# Interface mutations in a nanobody designed against UPF0122 protein HMPREF0634_0978

Target, from Peptostreptococcus: MDIQKMVEIEILYSQYGPLLTDKQRDILSMYYEEDYSLGEISNILGTSRQSIFDSLKRSEKSLRDYEAKLGMVKKFKNIDEEINKLADKVENLGKKSGNLEESSQLIELIDKIRELI

Starting nanobody (VHH): QVQLQESGGGLVQPGSSLRLSCAASGFVLYIQAMHWVRQAPGKGPEWVSSIEKGDGTTNYATSVKGRFSISRDNPSKTLYLQMNSLRPEDSAVYYCAADFFFFGSPSNRILGYRGQGTQVTVSS

The two are predicted to dock like this:
């Protein structure tokens, strides 16, 4: 499996999974999160490998379509990048100035903000 | 810019030890969960070990528990994997990875924030 595709689908699933049907979520979770094969999923659910494959393809398309319309993964990724940059700059400033306790307290606050996303 | 660079791999005999290093820049290491992931030829990625932020609680895959030890040095912004009692099945490209992402499973989402990897080959 292409690692880049796997990462893409898991990111989209984490954001948009609640918009999928229960069956779509179950199949995606087994394949992408639990690393089951199509054959293993087919045995568990009592449906054909082709049906599982078709369900995965429909779900992947839906996830990509949601992101194309809503852009929330892109937005949150950009925010995360800026927060990490801010924390790095605060750490460097603390090292230069010798104000390590103060910079550590600021970094902890920045980390709490990151967790709200 | 976040950068991760692995080093320390090589060709060794079974039973040998190796210490992998991962140089990190562009983020604060100690508030970030960090991982080692490996990938053997023709296989999917396999999570090896993690170190959590804060207190630095460590976790290991069953296949390496008791033989591998993850650690980090926050002042030098370096992550380590000490690998002891190496076996042929440990042969893989080893990646360090930062767990920046807020969505998805840990094992898969961290592959988007990894270095280029370092090759470990265990062969008699």
């Amino acid at each position: 499996m292409d690692i880049q595709k796997m990462v893409e689908i898991e990111i989209l699933y984490s954001q948009y999974g609640p918009l999928l049907t229960d069956k779509q979520r179950d199949i995606l979770s087994m394949y992408y999160e639990e690393d089951y094969s199509l054959g293993e999923i087919s045995n568990i659910l009592g449906t054909s490998r082709q049906s599982i494959f078709d369900s995965l393809k429909r779900s992947e398309k839906s996830l990509r379509d949601y992101e194309a319309k809503l852009g929330m993964v892109k937005k949150f990724k950009n925010i995360d990048e800026e927060i990490n940059k801010l924390a790095d700059k605060v750490e460097n400033l603390g090292k230069k100035s010798g104000n390590l306790e103060e910079s550590s307290q600021l970094i902890e606050l920045i980390d709490k903000i990151r967790e709200l996303i | 810019q976040v950068q991760l660079q692995e080093s320390g791999g090589g060709l060794v005999q079974p039973g040998s030890s190796l210490r992998l290093s991962c140089a990190a820049s562009g983020f604060v290491l100690y508030i970030q969960a960090m991982h080692w992931v490996r990938q053997a030829p023709g296989k999917g990625p396999e999570w090896v070990s993690s170190i959590e932020k804060g207190d630095g609680t460590t976790n290991y895959a069953t296949s390496v528990k008791g033989r591998f030890s993850i650690s980090r040095d926050n002042p030098s912004k370096t992550l380590y994997l000490q690998m002891n009692s190496l076996r042929p099945e440990d042969s893989a490209v080893y990646y360090c990875a930062a767990d920046f992402f807020f969505f998805g499973s840990p094992s898969n989402r961290i592959l988007g924030y990894r270095g280029q990897g370092t090759q470990v080959t265990v062969s008699s």

The site was largely helical. In the starting model, the binder's CDR1 lay against target Ala87, Glu91, Ile107, Asp111 and Arg114, while its phenylalanine-rich CDR3 reached target residues including Ile11, Phe76, Asn84 and Ile117. Numbering is sequential along each chain and follows no antibody scheme. All structures and outcomes described here were computed, not measured.

## 1. V28E/F103M

V28E/F103M came out far behind the starting design in the prediction. Binder Val28 had rested against target Ala87, Glu91 and Ile107, and binder Phe103 against target Ser14, Gln15 and Phe76. The variant could not be placed reliably. A carboxylate near Glu91 and the loss of an aromatic ring were both plausible costs, but their effects were not separated.

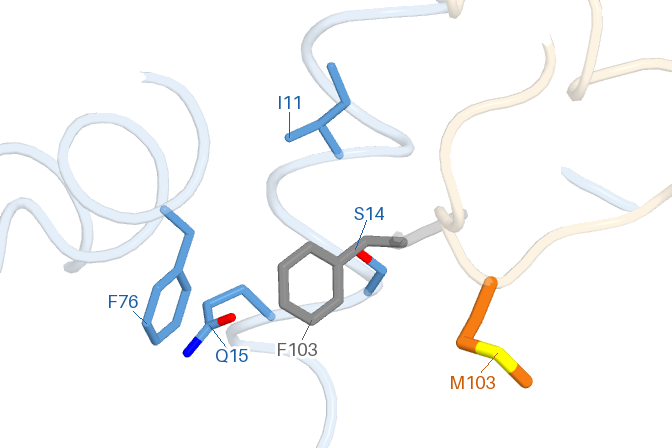
F103M laid onto the earlier pose, with the old side chain gray, the new one orange, and target Ile11, Ser14, Gln15 and Phe76 blue. In every panel, a dashed line is a polar contact in that particular model; a bond that most other predictions lack is treated as absent in the text.

## 2. Q32H/R109P

With Q32H/R109P the modelled interaction got stronger, and this variant became the running best. In CDR1, Gln32 had hydrogen-bonded to target Arg114; His32 packed against that arginine and hydrogen-bonded to target Asn84. In CDR3, Arg109 had only grazed target Val7, and Pro109 made no persistent contact. A flat, polar imidazole may suit a position that offers both packing and hydrogen bonding, although the proline could also have contributed by restricting the loop.

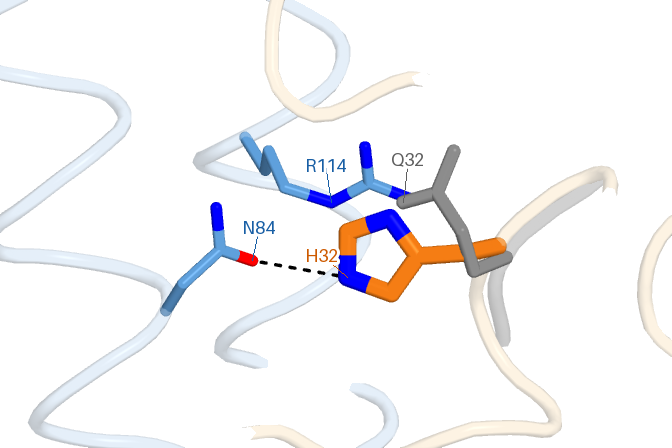
Q32H with target Asn84 and Arg114.

## 3. I31Q/F102H

The prediction put I31Q/F102H far behind the running best. Binder Ile31 had packed against target Ile107 and Asp111, with a backbone hydrogen bond to target Arg114, while binder Phe102 by then lay against target Gln15. No dependable pose emerged for the variant. Both mutations made hydrophobic side chains polar, which may have made their burial less favorable.

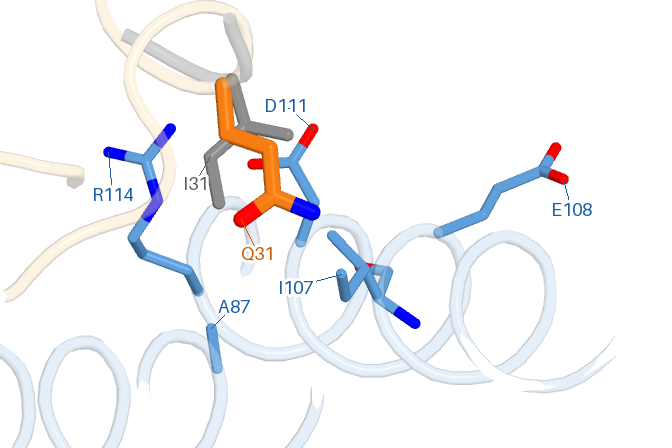
I31Q laid onto the earlier pose, near target Ile107, Asp111 and Arg114.

## 4. Y30R/I31V

Y30R/I31V made the modelled interaction much weaker, and the binding geometry became uncertain. Binder Tyr30 had lightly brushed target Glu91, Ser104 and Ile107, beside the firmer packing of binder Ile31. The shorter valine might have underfilled that patch, and arginine put a charge in place of a ring. Either or both could have been responsible.

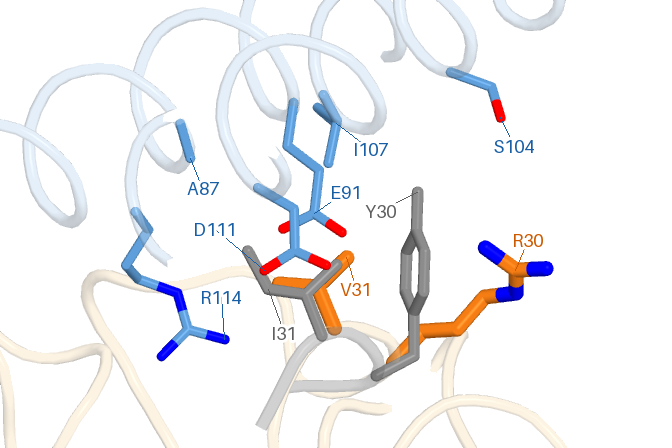
Y30R/I31V overlaid on the earlier pose, with target Glu91, Ser104, Ile107 and Asp111.

## 5. H32V/F100V

H32V/F100V came out behind in the prediction. Binder Val32 lost the histidine's hydrogen bond to target Asn84 and scarcely reached target Arg114. Binder Phe100 had packed against Asn84, whereas Val100 bonded to it through the backbone, and binder Phe27 gained packing there. These new contacts apparently did not offset the losses.

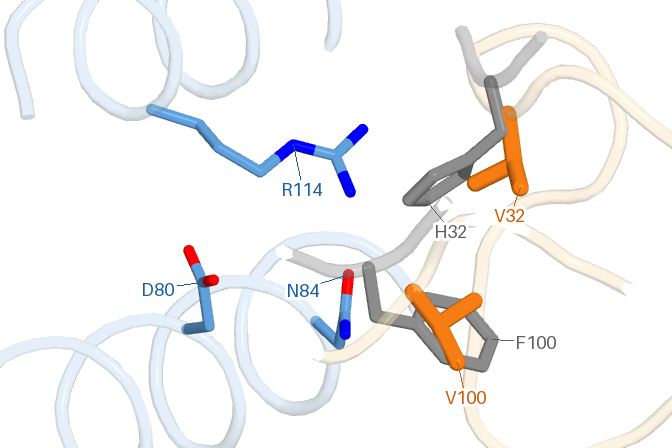
H32V/F100V with target Asp80, Asn84 and Arg114.

## 6. G26K/F27R

After G26K/F27R, the modelled interaction was far weaker. Binder Gly26 had made only marginal contact with target Asn84 and Asp88, as had binder Phe27 with target Asp88 and Glu91. Although positive charges might seem suited to this acidic surface, the variant had no reliable placement. The old contacts did not explain so large a loss; a change in CDR1 shape was one possibility.

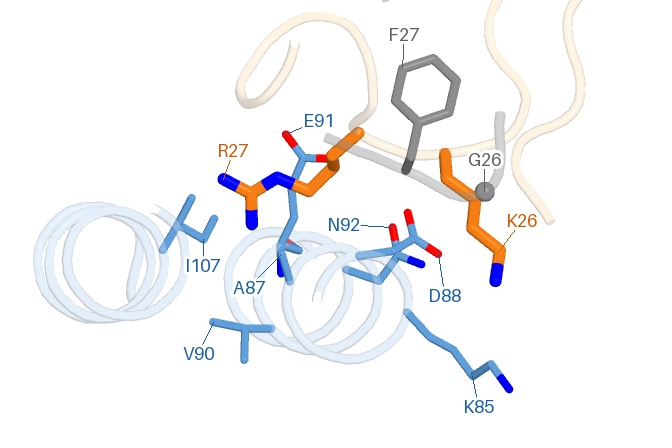
G26K/F27R laid onto the earlier pose, near target Lys85, Asp88, Glu91 and Asn92.

## 7. I31Y

The single mutation I31Y fell far behind in the prediction. Isoleucine had fitted against target Ile107 and Asp111 while its backbone bonded to target Arg114, but with tyrosine no pose could be trusted. This isolated binder position 31 as sensitive, perhaps because a bulky, rigid ring could not occupy the space of an aliphatic side chain.

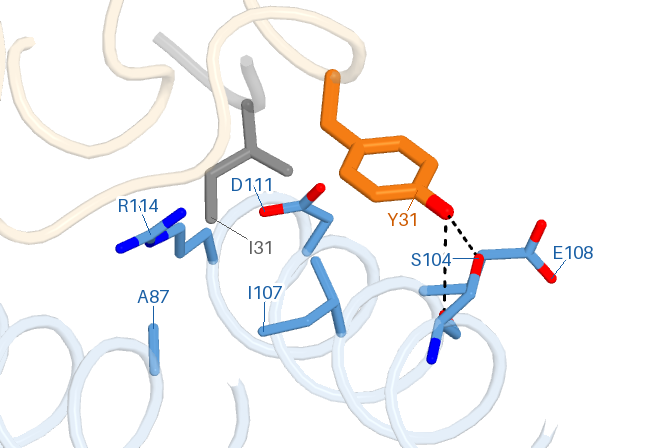
I31Y with target Ala87, Ile107, Asp111 and Arg114.

## 8. L29I/H32V

The modelled interaction got much weaker with L29I/H32V, and the variant's position on the target was unresolved. Binder Leu29 had no lasting target contact, whereas His32 had engaged target Asn84 and Arg114. Removing the histidine was a likely cost, as in variant 5, but the contacts did not explain why this pair fared worse.

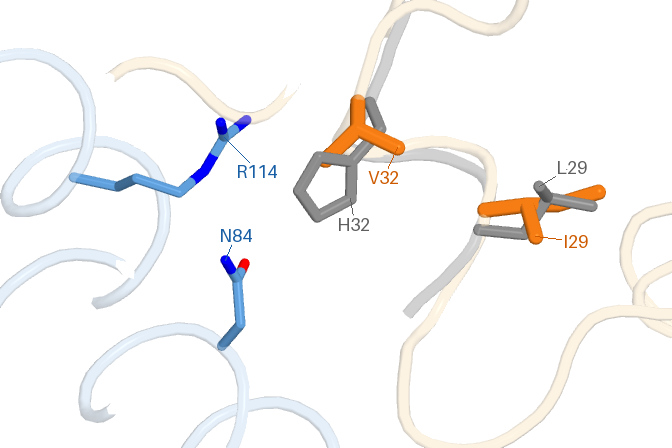
L29I/H32V overlaid on the earlier pose, with target Asn84 and Arg114.

## 9. Y30W/I31M

Y30W/I31M came out about level in the prediction and was not carried forward. Binder Trp30 packed against target Ile107 and Glu108, where tyrosine had made only light contact. Binder Met31 kept the isoleucine's contacts and also reached target Ala87, suggesting that a flexible, nonpolar chain could fit here. Elsewhere, binder Phe101 and Leu111 gained packing against target Asp80 and Met6, respectively, while binder His32 lost its packing against target Arg114. The added contacts brought no net advantage.

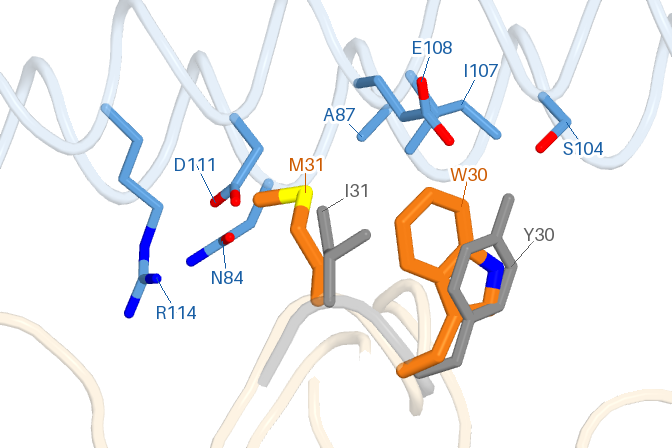
Y30W/I31M with target Ala87, Ile107, Glu108, Asp111 and Arg114.

## 10. H32L

H32L weakened the modelled interaction. Leucine could not reproduce the hydrogen bond to target Asn84 and only skimmed target Arg114. As a single mutation, it supported the inference that binder position 32 benefited from histidine's polar ring more than from hydrophobic bulk.

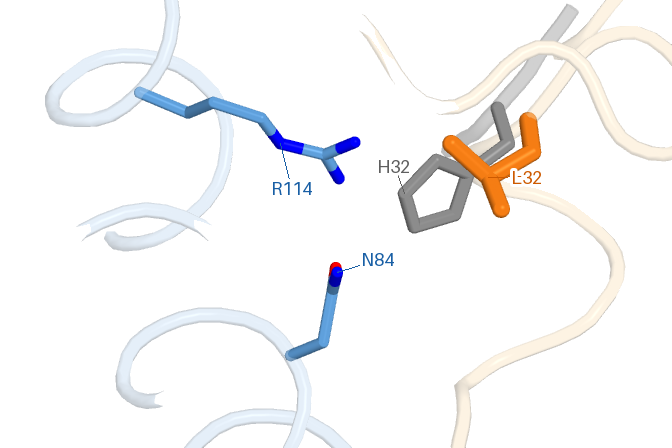
H32L beside target Asn84 and Arg114.

## 11. V28Y/I110F

V28Y/I110F finished behind the running best in the prediction. Binder Val28 had sat among target Ala87, Glu91 and Ile107, and binder Ile110 had just reached target Ile3 and Val7. The larger aromatic side chains may have crowded these sites, but the variant's pose was too uncertain to show this.

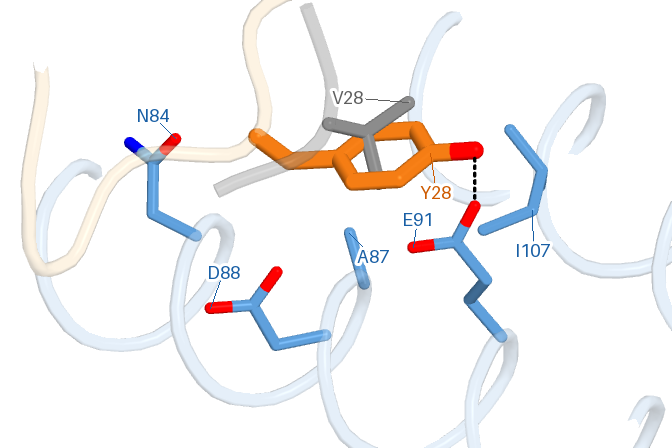
V28Y with target Ala87, Asp88, Glu91 and Ile107.

## 12. F100D

F100D came out ahead in the prediction and joined Q32H/R109P in the running best. The local contacts did not explain this: the phenylalanine's packing against target Asn84 was lost, and binder Asp100 lay near the like-charged target Asp80. However, binder Val2 and Phe27 now packed against Asn84, and binder Phe101 gained packing against target Arg114 as His32 lost it. Removing the ring may have let neighboring residues settle more favorably. Phe27 had also reached Asn84 in variant 5, where H32V might have masked any benefit of a smaller residue 100.

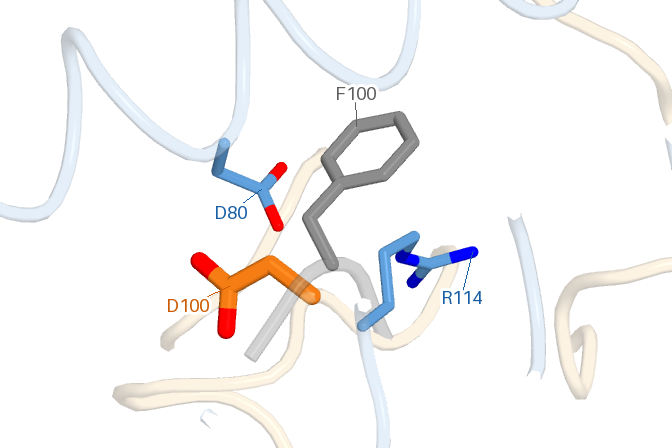
F100D, with the old binder laid onto the new pose, beside target Asp80 and Arg114.

## 13. G54K

G54K left the modelled interaction essentially unchanged and was not retained. Gly54 in CDR2 had no stable target contact, whereas Lys54 formed salt bridges with target Glu108 and Asp111. The cost of desolvating and ordering the lysine may have cancelled the attraction.

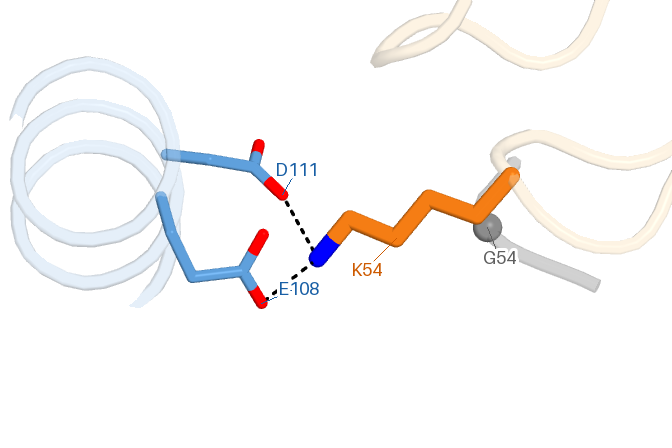
G54K with target Glu108 and Asp111.

## 14. L29I

L29I roughly tied with the running best in the prediction, so Leu29 was kept. Neither side chain touched the target consistently. This suggested that the loss in variant 8 arose from H32V or from the combination, although the background now included F100D.

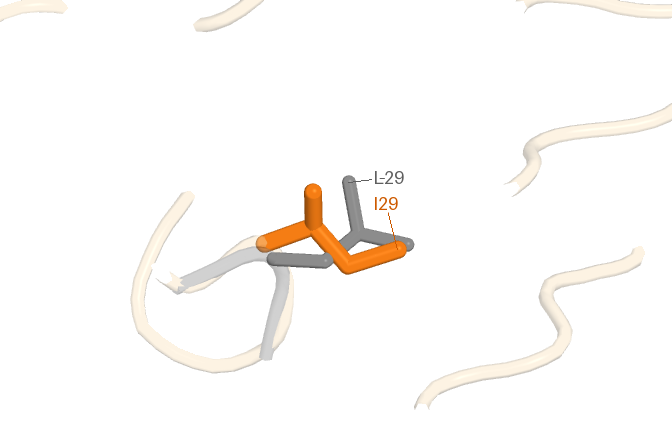
L29I, with no target residue close enough to be drawn.

## 15. K53R/D99E

K53R/D99E strengthened the modelled interaction, and both mutations entered the running best. Binder Lys53 had formed salt bridges with target Asp111 and Glu115. Arg53 kept the Asp111 bridge and packed against target Arg114 despite their like charges, an arrangement that flat guanidinium groups can adopt. Binder residue 99 only grazed that arginine as either aspartate or glutamate, and the binder's own Arg114 lost a hydrogen bond to target Gln4. The new packing was a plausible source of the gain, but neither mutation was tested alone.

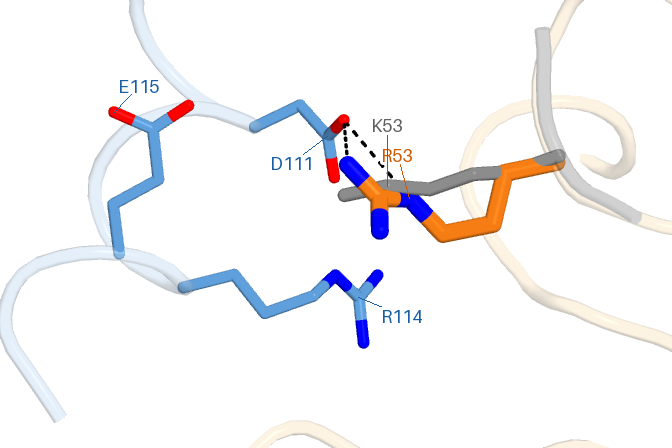
K53R with target Asp111, Arg114 and Glu115.

## Final design and target preferences

The best design overall carried Q32H/K53R/D99E/F100D/R109P. It came out far ahead of the start in the prediction, with a confidently modelled interface.

Final sequence: QVQLQESGGGLVQPGSSLRLSCAASGFVLYIHAMHWVRQAPGKGPEWVSSIERGDGTTNYATSVKGRFSISRDNPSKTLYLQMNSLRPEDSAVYYCAAEDFFFGSPSNPILGYRGQGTQVTVSS

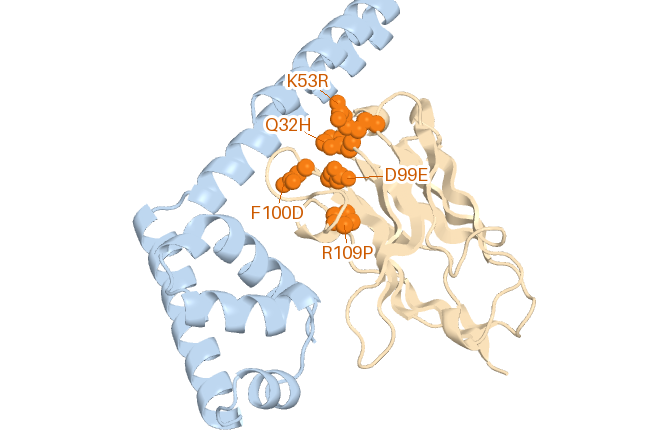
The whole final complex, with the target pale blue, the binder pale orange and side chains that differ from the start as orange spheres.

In CDR1, the predictions favored aliphatic side chains of modest size facing the target's Ala87 and Ile107 patch: valine at binder position 28 and isoleucine at 31, where methionine was tolerated alongside Trp30. They preferred histidine at 32, hydrogen-bonded to target Asn84. Basic binder residues met nearby acids, with Arg53 at target Asp111 and framework Lys77 at target Asp88 and Glu91.

In CDR3, the predictions favored aspartate over phenylalanine at 100. Binder Phe101, Phe102 and Phe103 supplied aromatic packing across target Ile11, Phe76, Ile79, Ile83 and Ile117. Binder Ile110 and Leu111 covered the target's N-terminal helix, and binder Tyr113 hydrogen-bonded to target Asp80 and Asn84. These roles came from the final model, as none of these retained residues was mutated alone.

The clearest changes to avoid were tyrosine at 31 and leucine at 32. Paired mutations that put charged or polar residues at hydrophobic contacts in CDR1, made 26 and 27 basic, or enlarged 28 and 110 were also disfavored. Extra packing or a new salt bridge did not by itself ensure stronger predicted binding.